Researcher: The target is a transcriptional repressor from Campylobacterota.

Target sequence: MLAVDQMLRQRNIKVTPQRLALVSELRDKGHLSVEELFYNLKSKFPSISLATIYKNLNAMMENCFIEEVKIPYAKSKYEIAKDLHSHVVCEECGKVCDIDIDLSSVIKCDTISNSGFEVQKSALIISGTCCDCQSKKAKVS

Starting binder: SKMFAYLFNLIKRKFPNFSAKQVIKTMFEAFANSTLEELKELAATPEALEELLEDIKRWKESQ

The predicted pose of the binder on its target:
């Protein structure tokens, strides 16, 4: 597995302590909001600001190293970019998990191309209830 | 400091085969890449910032 600093250098992203910490949290947790990143790092960098977290996330998104997972009616989560994938979201607890669905095998490009639309990116967000939340419902009911 | 210990452990966890010298080198390369504004956010007090800046200077002189 490539080191975090090597991953950043491959994308021509300058390595700093804040960026190492942010990327490490995302690698460890998978998907985190800005507020989650802020609270996770504040005990280690007491003077860190939300502005710094936004600034570094934006810089790393411009280099396609980090991607934003927009979740309807919820705060965005952030992840380290990887090959095409989709997400499942638990409506009960907000947990986000990756799924390896190749949309090119599901979405026929001819239909979209015939509309004259140039596709830049596509992904799925699938909402449901995670295993842990299902277990909580079984105990209650 | 808590910040140094955190960064050391973060890097050591990702590179378990690194010696302590290699981990410290990686830490100081990251500090050297940082702007003054970024370094201010790492330090809890102005005194800690001054110590950090002096440590970076000493490290650069030893390279």
């Amino acid at each position: 597995m490539l080191a975090v600093d090597q991953m950043l250098r491959q994308r021509n992203i300058k390595v700093t302590p804040q960026r190492l910490a942010l990327v490490s949290e995302l690698r460890d947790k998978g998907h985190l909001s800005v507020e989650e990143l802020f609270y996770n790092l504040k005990s280690k960098f007491p003077s860190i600001s939300l502005a710094t977290i936004y600034k570094n996330l934006n810089a790393m998104m411009e280099n396609c190293f980090i991607e934003e997972v927009k979740i309807p009616y919820a705060k965005s989560k952030y992840e380290i970019a990887k090959d095409l994938h989709s997400h499942v979201v638990c409506e009960e607890c907000g947990k986000v998990c990756d799924i390896d669905i190749d949309l090119s095998s599901v979405i026929k490009c001819d239909t979209i191309s015939n509309s004259g639309f140039e596709v830049q990116k596509s992904a799925l967000i699938i909402s449901g209830t995670c295993c842990d939340c299902q277990s909580k419902k079984a105990k209650v009911s | 400091s808590k910040m140094f210990a955190y960064l050391f452990n973060l890097i050591k966890r990702k590179f378990p085969n690194f010696s302590a010298k290699q981990v410290i080198k990686t830490m100081f390369e990251a500090f050297a890449n940082s702007t003054l504004e970024e370094l201010k956010e790492l330090a809890a007090t102005p005194e800690a910032l001054e110590e950090l800046l002096e440590d970076i200077k000493r490290w650069k002189e030893s390279q």

Modeller: All structures and binding changes discussed here are computed, and none has been checked by measurement.

Researcher: What does F15H do, in the loop after the binder's first helix?

Modeller: It is predicted to boost binding greatly. Like phenylalanine, histidine lies against target A3 and D5, but it also reaches Q6 and hydrogen bonds to D5. Binder T26 gains contact with D5 too. A polar ring probably suits this aspartate better than a nonpolar one. This mutant becomes the working design.

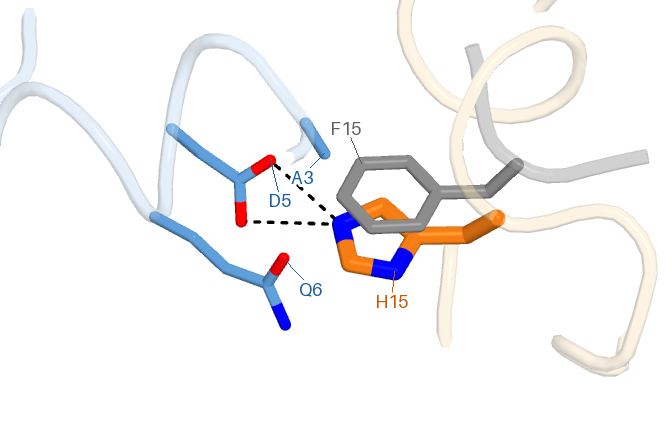
F15H beside target A3, D5 and Q6, with the old side chain gray, the new one orange and target residues blue. Only one of the repeated predictions is pictured each time, with dashes for its possible hydrogen bonds; some don't hold up in repeat predictions, and the text doesn't count them.

Researcher: And N33Q, in helix 2?

Modeller: Predicted affinity decreases sharply, so N33 stays. Both amides touch target K14 and hydrogen bond to the backbone of target V15, while binder T26 loses target D5. The extra methylene may strain the fit, but the contacts hardly explain so large a drop.

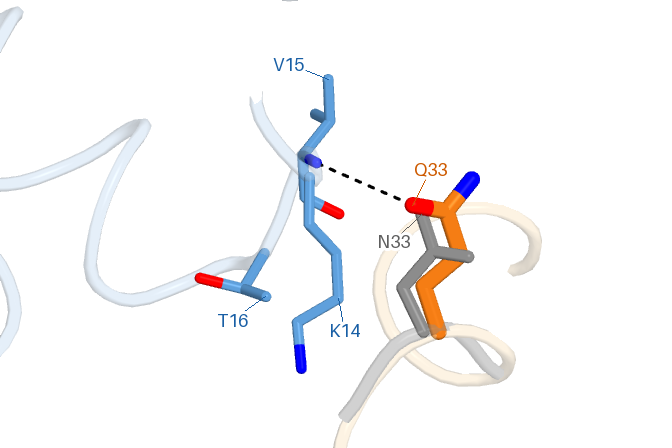
N33Q with target K14, V15 and T16.

Researcher: How does F31L fare, in the same helix?

Modeller: This mutant is a poorer predicted binder and is set aside. Leucine still meets target P17, though binder T26 again loses target D5. Aromatic rings often stack well against proline, which may favor phenylalanine.

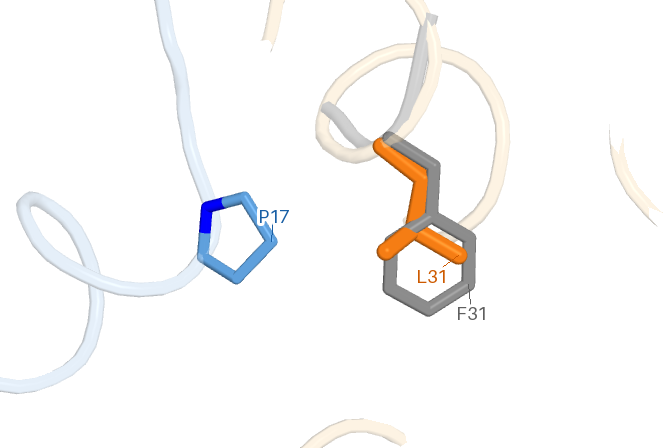
F31L beside target P17.

Researcher: What about E41F, in helix 3?

Modeller: It is predicted to be strongly deleterious, and E41 is retained. Glutamate rests against target S47, I48 and T52 and hydrogen bonds to S49 and T52. The mutant cannot be placed reliably, so its contacts are unknown, but a phenyl ring could not supply those bonds.

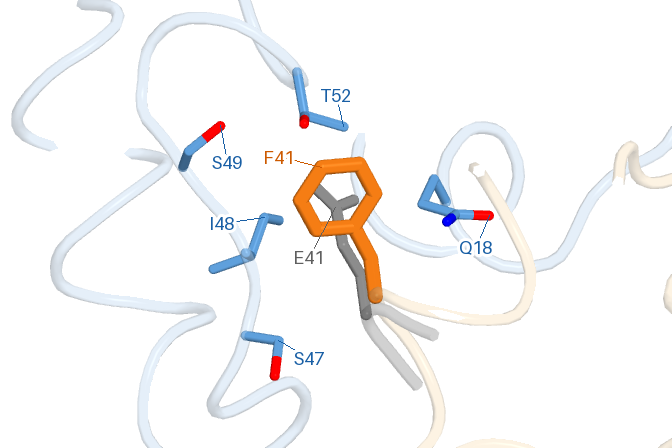
E41F with target Q18, S47, I48, S49 and T52.

Researcher: What happens with T26F, in helix 2?

Modeller: It is predicted to diminish binding, so T26 stays. The ring keeps threonine's contact with target D5 and adds V15, and binder I11 reaches target L20. However, binder E29 loses its salt bridge to target R9, and binder K14 and H15 lose target A3 and Q6, respectively. The bulk seems to unsettle its neighbors.

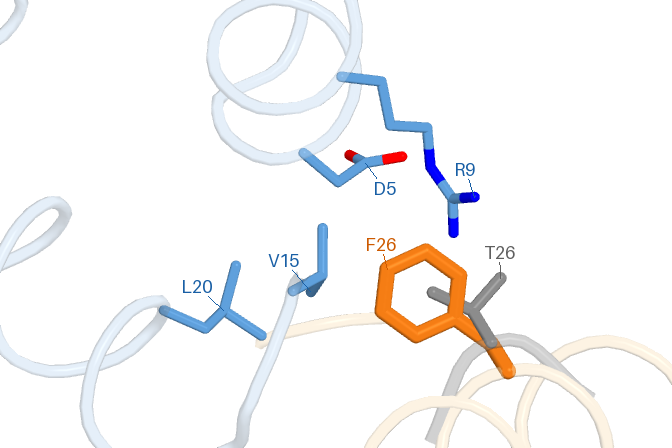
T26F with target D5, R9, V15 and L20.

Researcher: And A30L, a turn further along?

Modeller: That mutant is a far poorer predicted binder and is dropped. Alanine nestles against target V15, T16 and P17, whereas leucine yields no dependable model of the complex. There is probably room for little more than a methyl group.

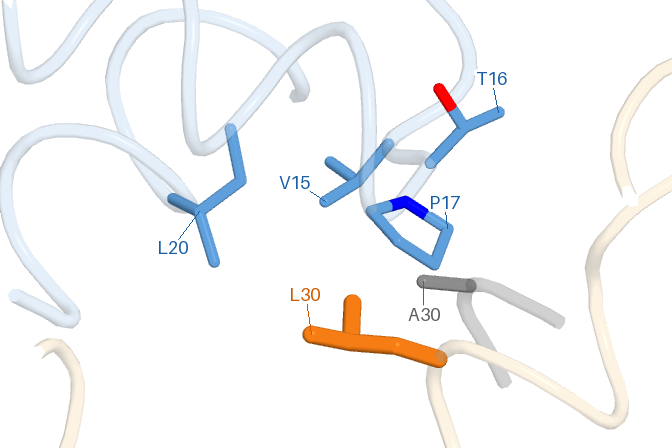
A30L with target V15, T16, P17 and L20.

Researcher: What does F31W do?

Modeller: Predicted affinity decreases, and F31 remains. Either ring contacts target P17, so the contacts offer no explanation. Since leucine also falls short, phenylalanine's size and shape may matter more than aromaticity alone.

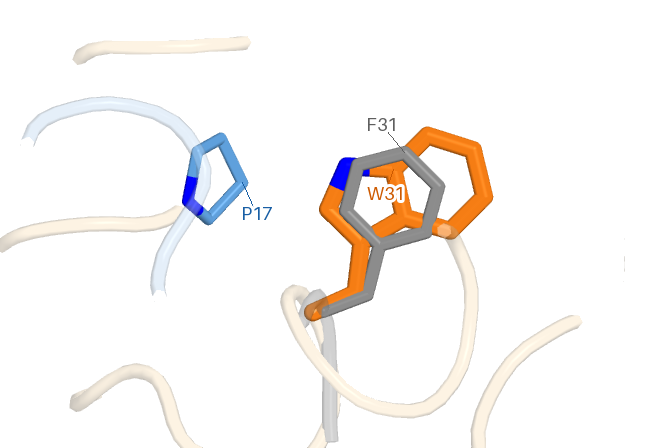
F31W beside target P17.

Researcher: How about N33R?

Modeller: It is predicted to diminish binding severely, so asparagine stays. N33 hydrogen bonds with target K14 and V15, while the arginine mutant's placement is uncertain. Together with N33Q, this suggests that longer side chains fit badly here, charged or not.

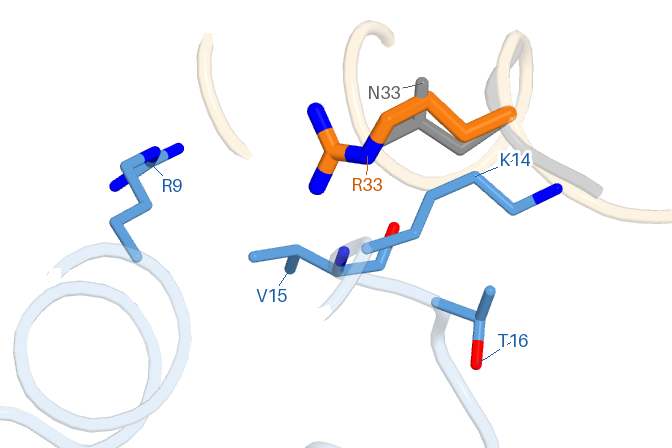
N33R laid onto the earlier design's pose, with target R9, K14, V15 and T16.

Researcher: What comes of R13L, in helix 1?

Modeller: It is predicted to be neutral and is not adopted. Arginine hydrogen bonds to target S24 and forms a salt bridge with D28, while leucine makes no lasting contact. Those polar interactions may only just repay the cost of shedding water.

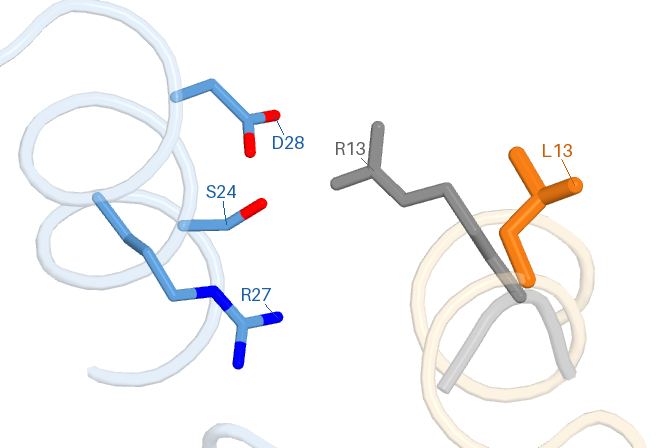
R13L with target S24, R27 and D28.

Researcher: And A43V, in the loop after helix 3?

Modeller: This mutation is predicted to be beneficial and joins the working design. Alanine only grazes target S47, whereas valine makes a backbone hydrogen bond to it. Binder E41 gains backbone-to-backbone bonds with target S47 and I48, and binder A44 meets target P46. Branched valine may steady the loop in a shape that pairs with the target's backbone.

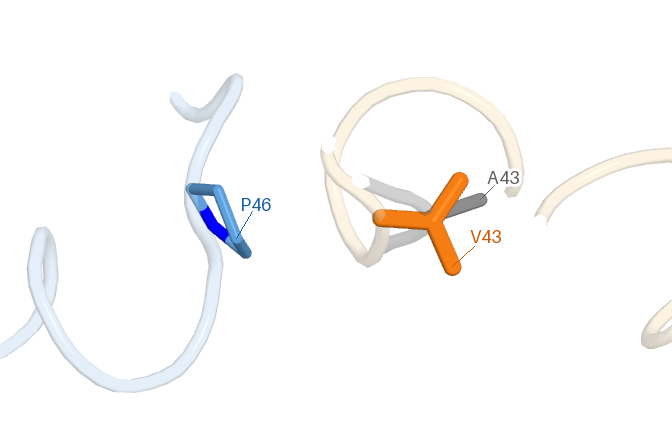
A43V beside target P46.

Researcher: What about K2T, at the start of helix 1?

Modeller: Predicted affinity is essentially unchanged, so K2 stays. Lysine brushes target S43, and threonine brushes S43 and K44, which suggests a position on the fringe of the interface.

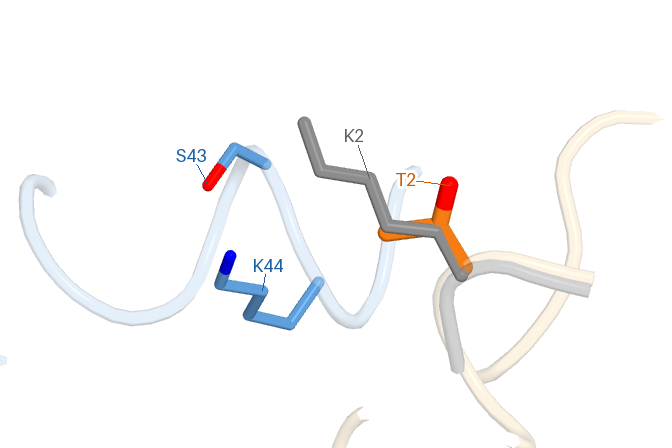
K2T with target S43 and K44.

Researcher: How does L42P fare, in helix 3?

Modeller: Predicted affinity decreases steeply, and L42 is kept. Leucine touches target P17 and F45, but proline retains only F45. Binder Y6 and L7 both lose target F45, and binder E41 loses its backbone bond to target I48. Proline lacks a backbone NH and may distort the helix, besides offering less hydrophobic reach.

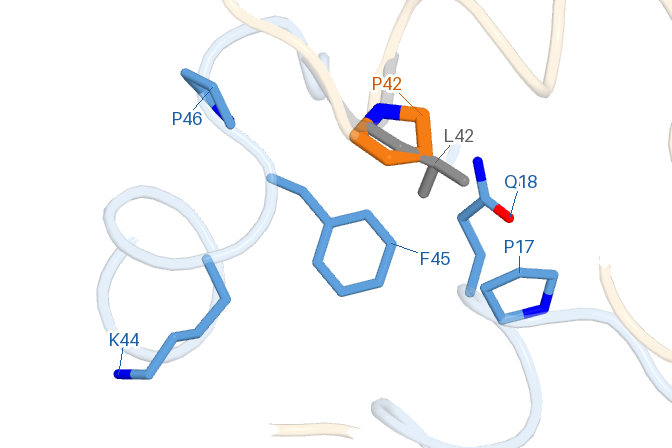
L42P with target P17, Q18, K44, F45 and P46.

Researcher: And K2Q?

Modeller: It is predicted to be neutral and is left out. Glutamine, like lysine, only skims target S43, so this position appears indifferent to losing its charge.

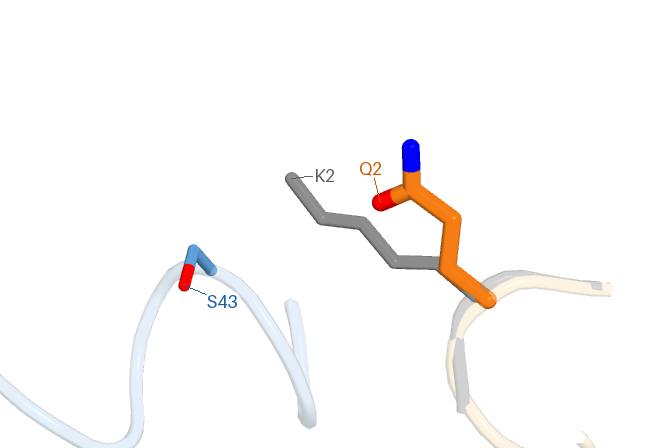
K2Q beside target S43.

Researcher: What does E41Q do?

Modeller: The mutant is about as good a predicted binder, and E41 stays. Glutamine preserves the backbone bonds to target S47 and I48 and the hydrogen bond to T52. The bond to target Q18 goes, as does that between binder R13 and target S24. Set beside E41F, this suggests that polarity and shape matter more than charge.

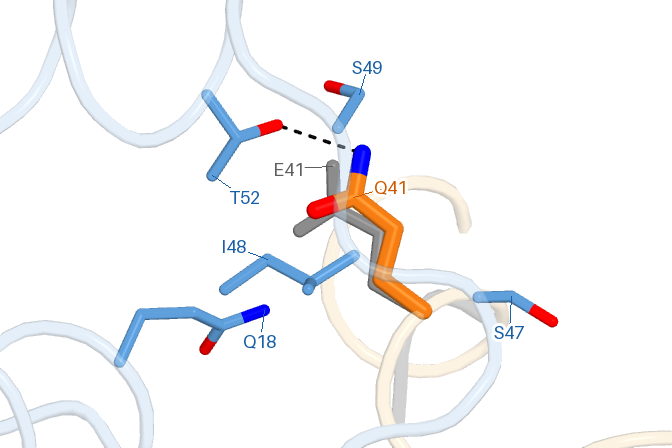
E41Q with target Q18, S47, I48, S49 and T52.

Researcher: What about K14E, in the binder's first helix?

Modeller: Predicted affinity increases, and E14 enters the working design. Lysine touches target M1 and A3 but sits near the positive charge of target R27. Glutamate forms a salt bridge with R27, lies against target V4 and hydrogen bonds to its backbone. Turning repulsion into attraction is a likely reason for the gain.

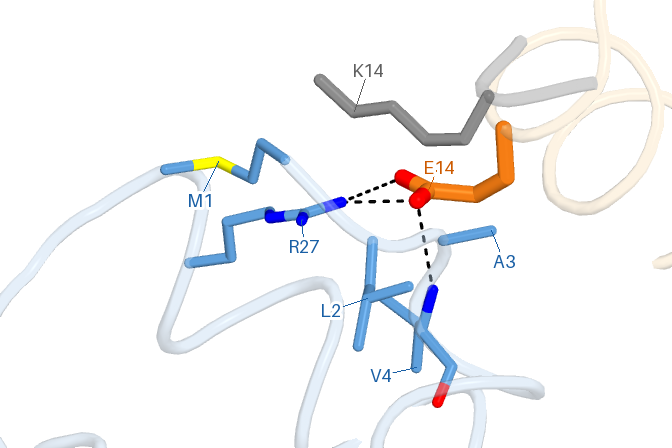
K14E with target M1, L2, A3, V4 and R27.

Researcher: And Y6F, in the same helix?

Modeller: Predicted binding holds level, so Y6 remains. Both rings sit against target A21, K44 and F45, implying that the hydroxyl adds little.

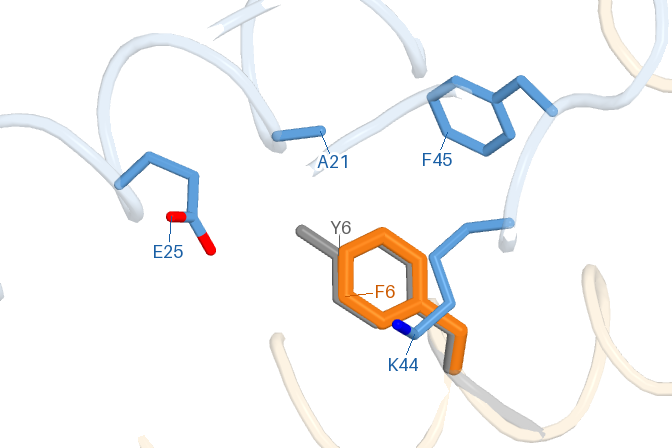
Y6F with target A21, E25, K44 and F45.

Researcher: What happens with S34L, in the loop after helix 2?

Modeller: It is predicted to be neutral, and S34 stays. Serine grazes target T16 and P17, while leucine settles against both and Q18. Binder L42 also reaches Q18, and binder E41 trades its hydrogen bond to Q18 for one to target S49. Perhaps offsetting the gains, binder N33 loses its backbone bond to target K14, and binder R13 nears the like-charged target R27.

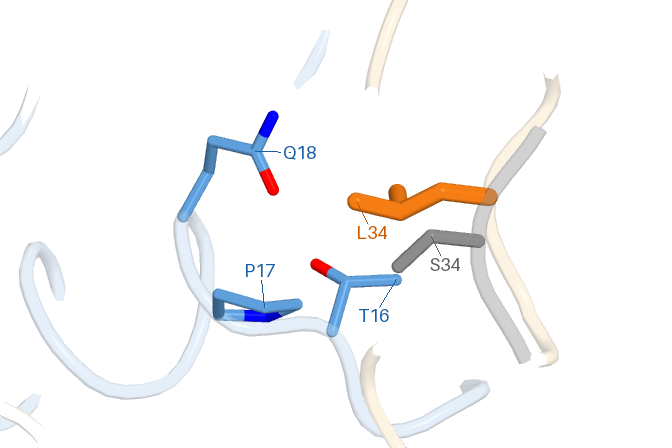
S34L with target T16, P17 and Q18.

Researcher: How does L7R fare, in helix 1?

Modeller: It is predicted to be deleterious and is not kept. Leucine touches target P17 and F45. Arginine keeps F45 and hydrogen bonds to the backbone of target K44, but gives up P17. Binder M3 and Y6 lose target F45, binder L10 loses target S24, and binder R13 approaches target R27. A charge probably disrupts this hydrophobic cluster.

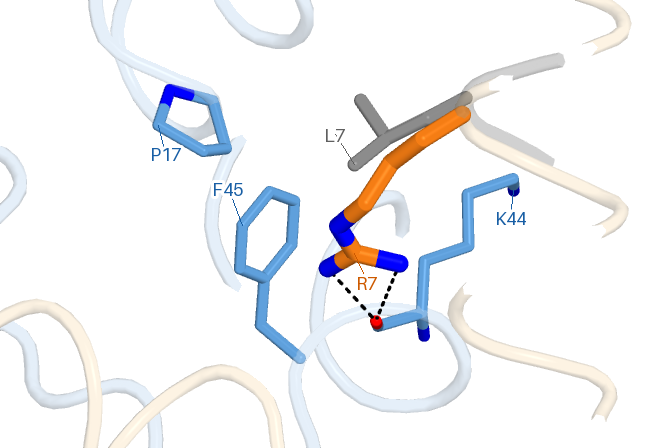
L7R with target P17, K44 and F45.

Researcher: And S34N?

Modeller: Predicted affinity hardly moves, so serine is retained. Asparagine makes fuller contact with target T16 and hydrogen bonds to target Q18, which binder L42 now touches. Binder E41 gains a bond to the backbone of target S49, but binder E38 and E41 lose theirs to Q18, and binder Y6 loses target F45. The exchanges seem to cancel.

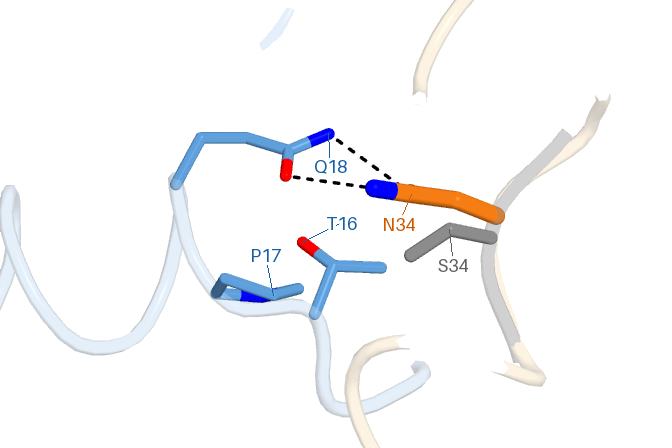
S34N with target T16, P17 and Q18.

Researcher: Which design is best overall?

Modeller: F15H/K14E/A43V, a far better predicted binder than the start. Its sequence is: SKMFAYLFNLIKREHPNFSAKQVIKTMFEAFANSTLEELKELVATPEALEELLEDIKRWKESQ

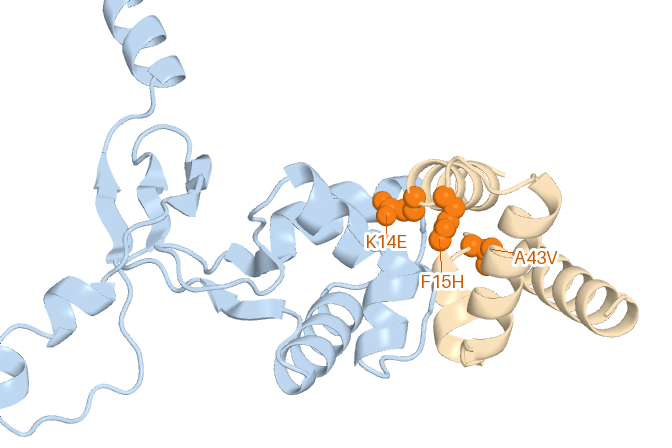
The whole final complex, with the target pale blue, the binder pale orange and the side chains changed by F15H/K14E/A43V as orange spheres.

Researcher: What does this target want from a binder?

Modeller: The predictions favor a hydrophobic center around target P17 and F45, supplied by binder M3, Y6, L7, F31 and L42. Among the residues tried, they prefer leucine at 7 and 42, phenylalanine at 31 and a small alanine at neighboring 30, while either tyrosine or phenylalanine serves at 6.

Around that center, they favor matched polar groups on the binder: histidine at 15 for target D5, a negative charge at 14 for target R27, a short asparagine at 33 for the backbone of target V15, and glutamate or glutamine at 41 for target T52. Valine at 43 appears to support backbone pairing with target S47 and I48. Binder positions 2, 13 and 34 tolerate the mutations tried, so gaining or losing a contact need not change predicted affinity.

The predictions argue against bulk at binder positions 26 and 30, longer side chains at 33, an aromatic ring at 41, a positive charge at 7 or 14, and proline at 42.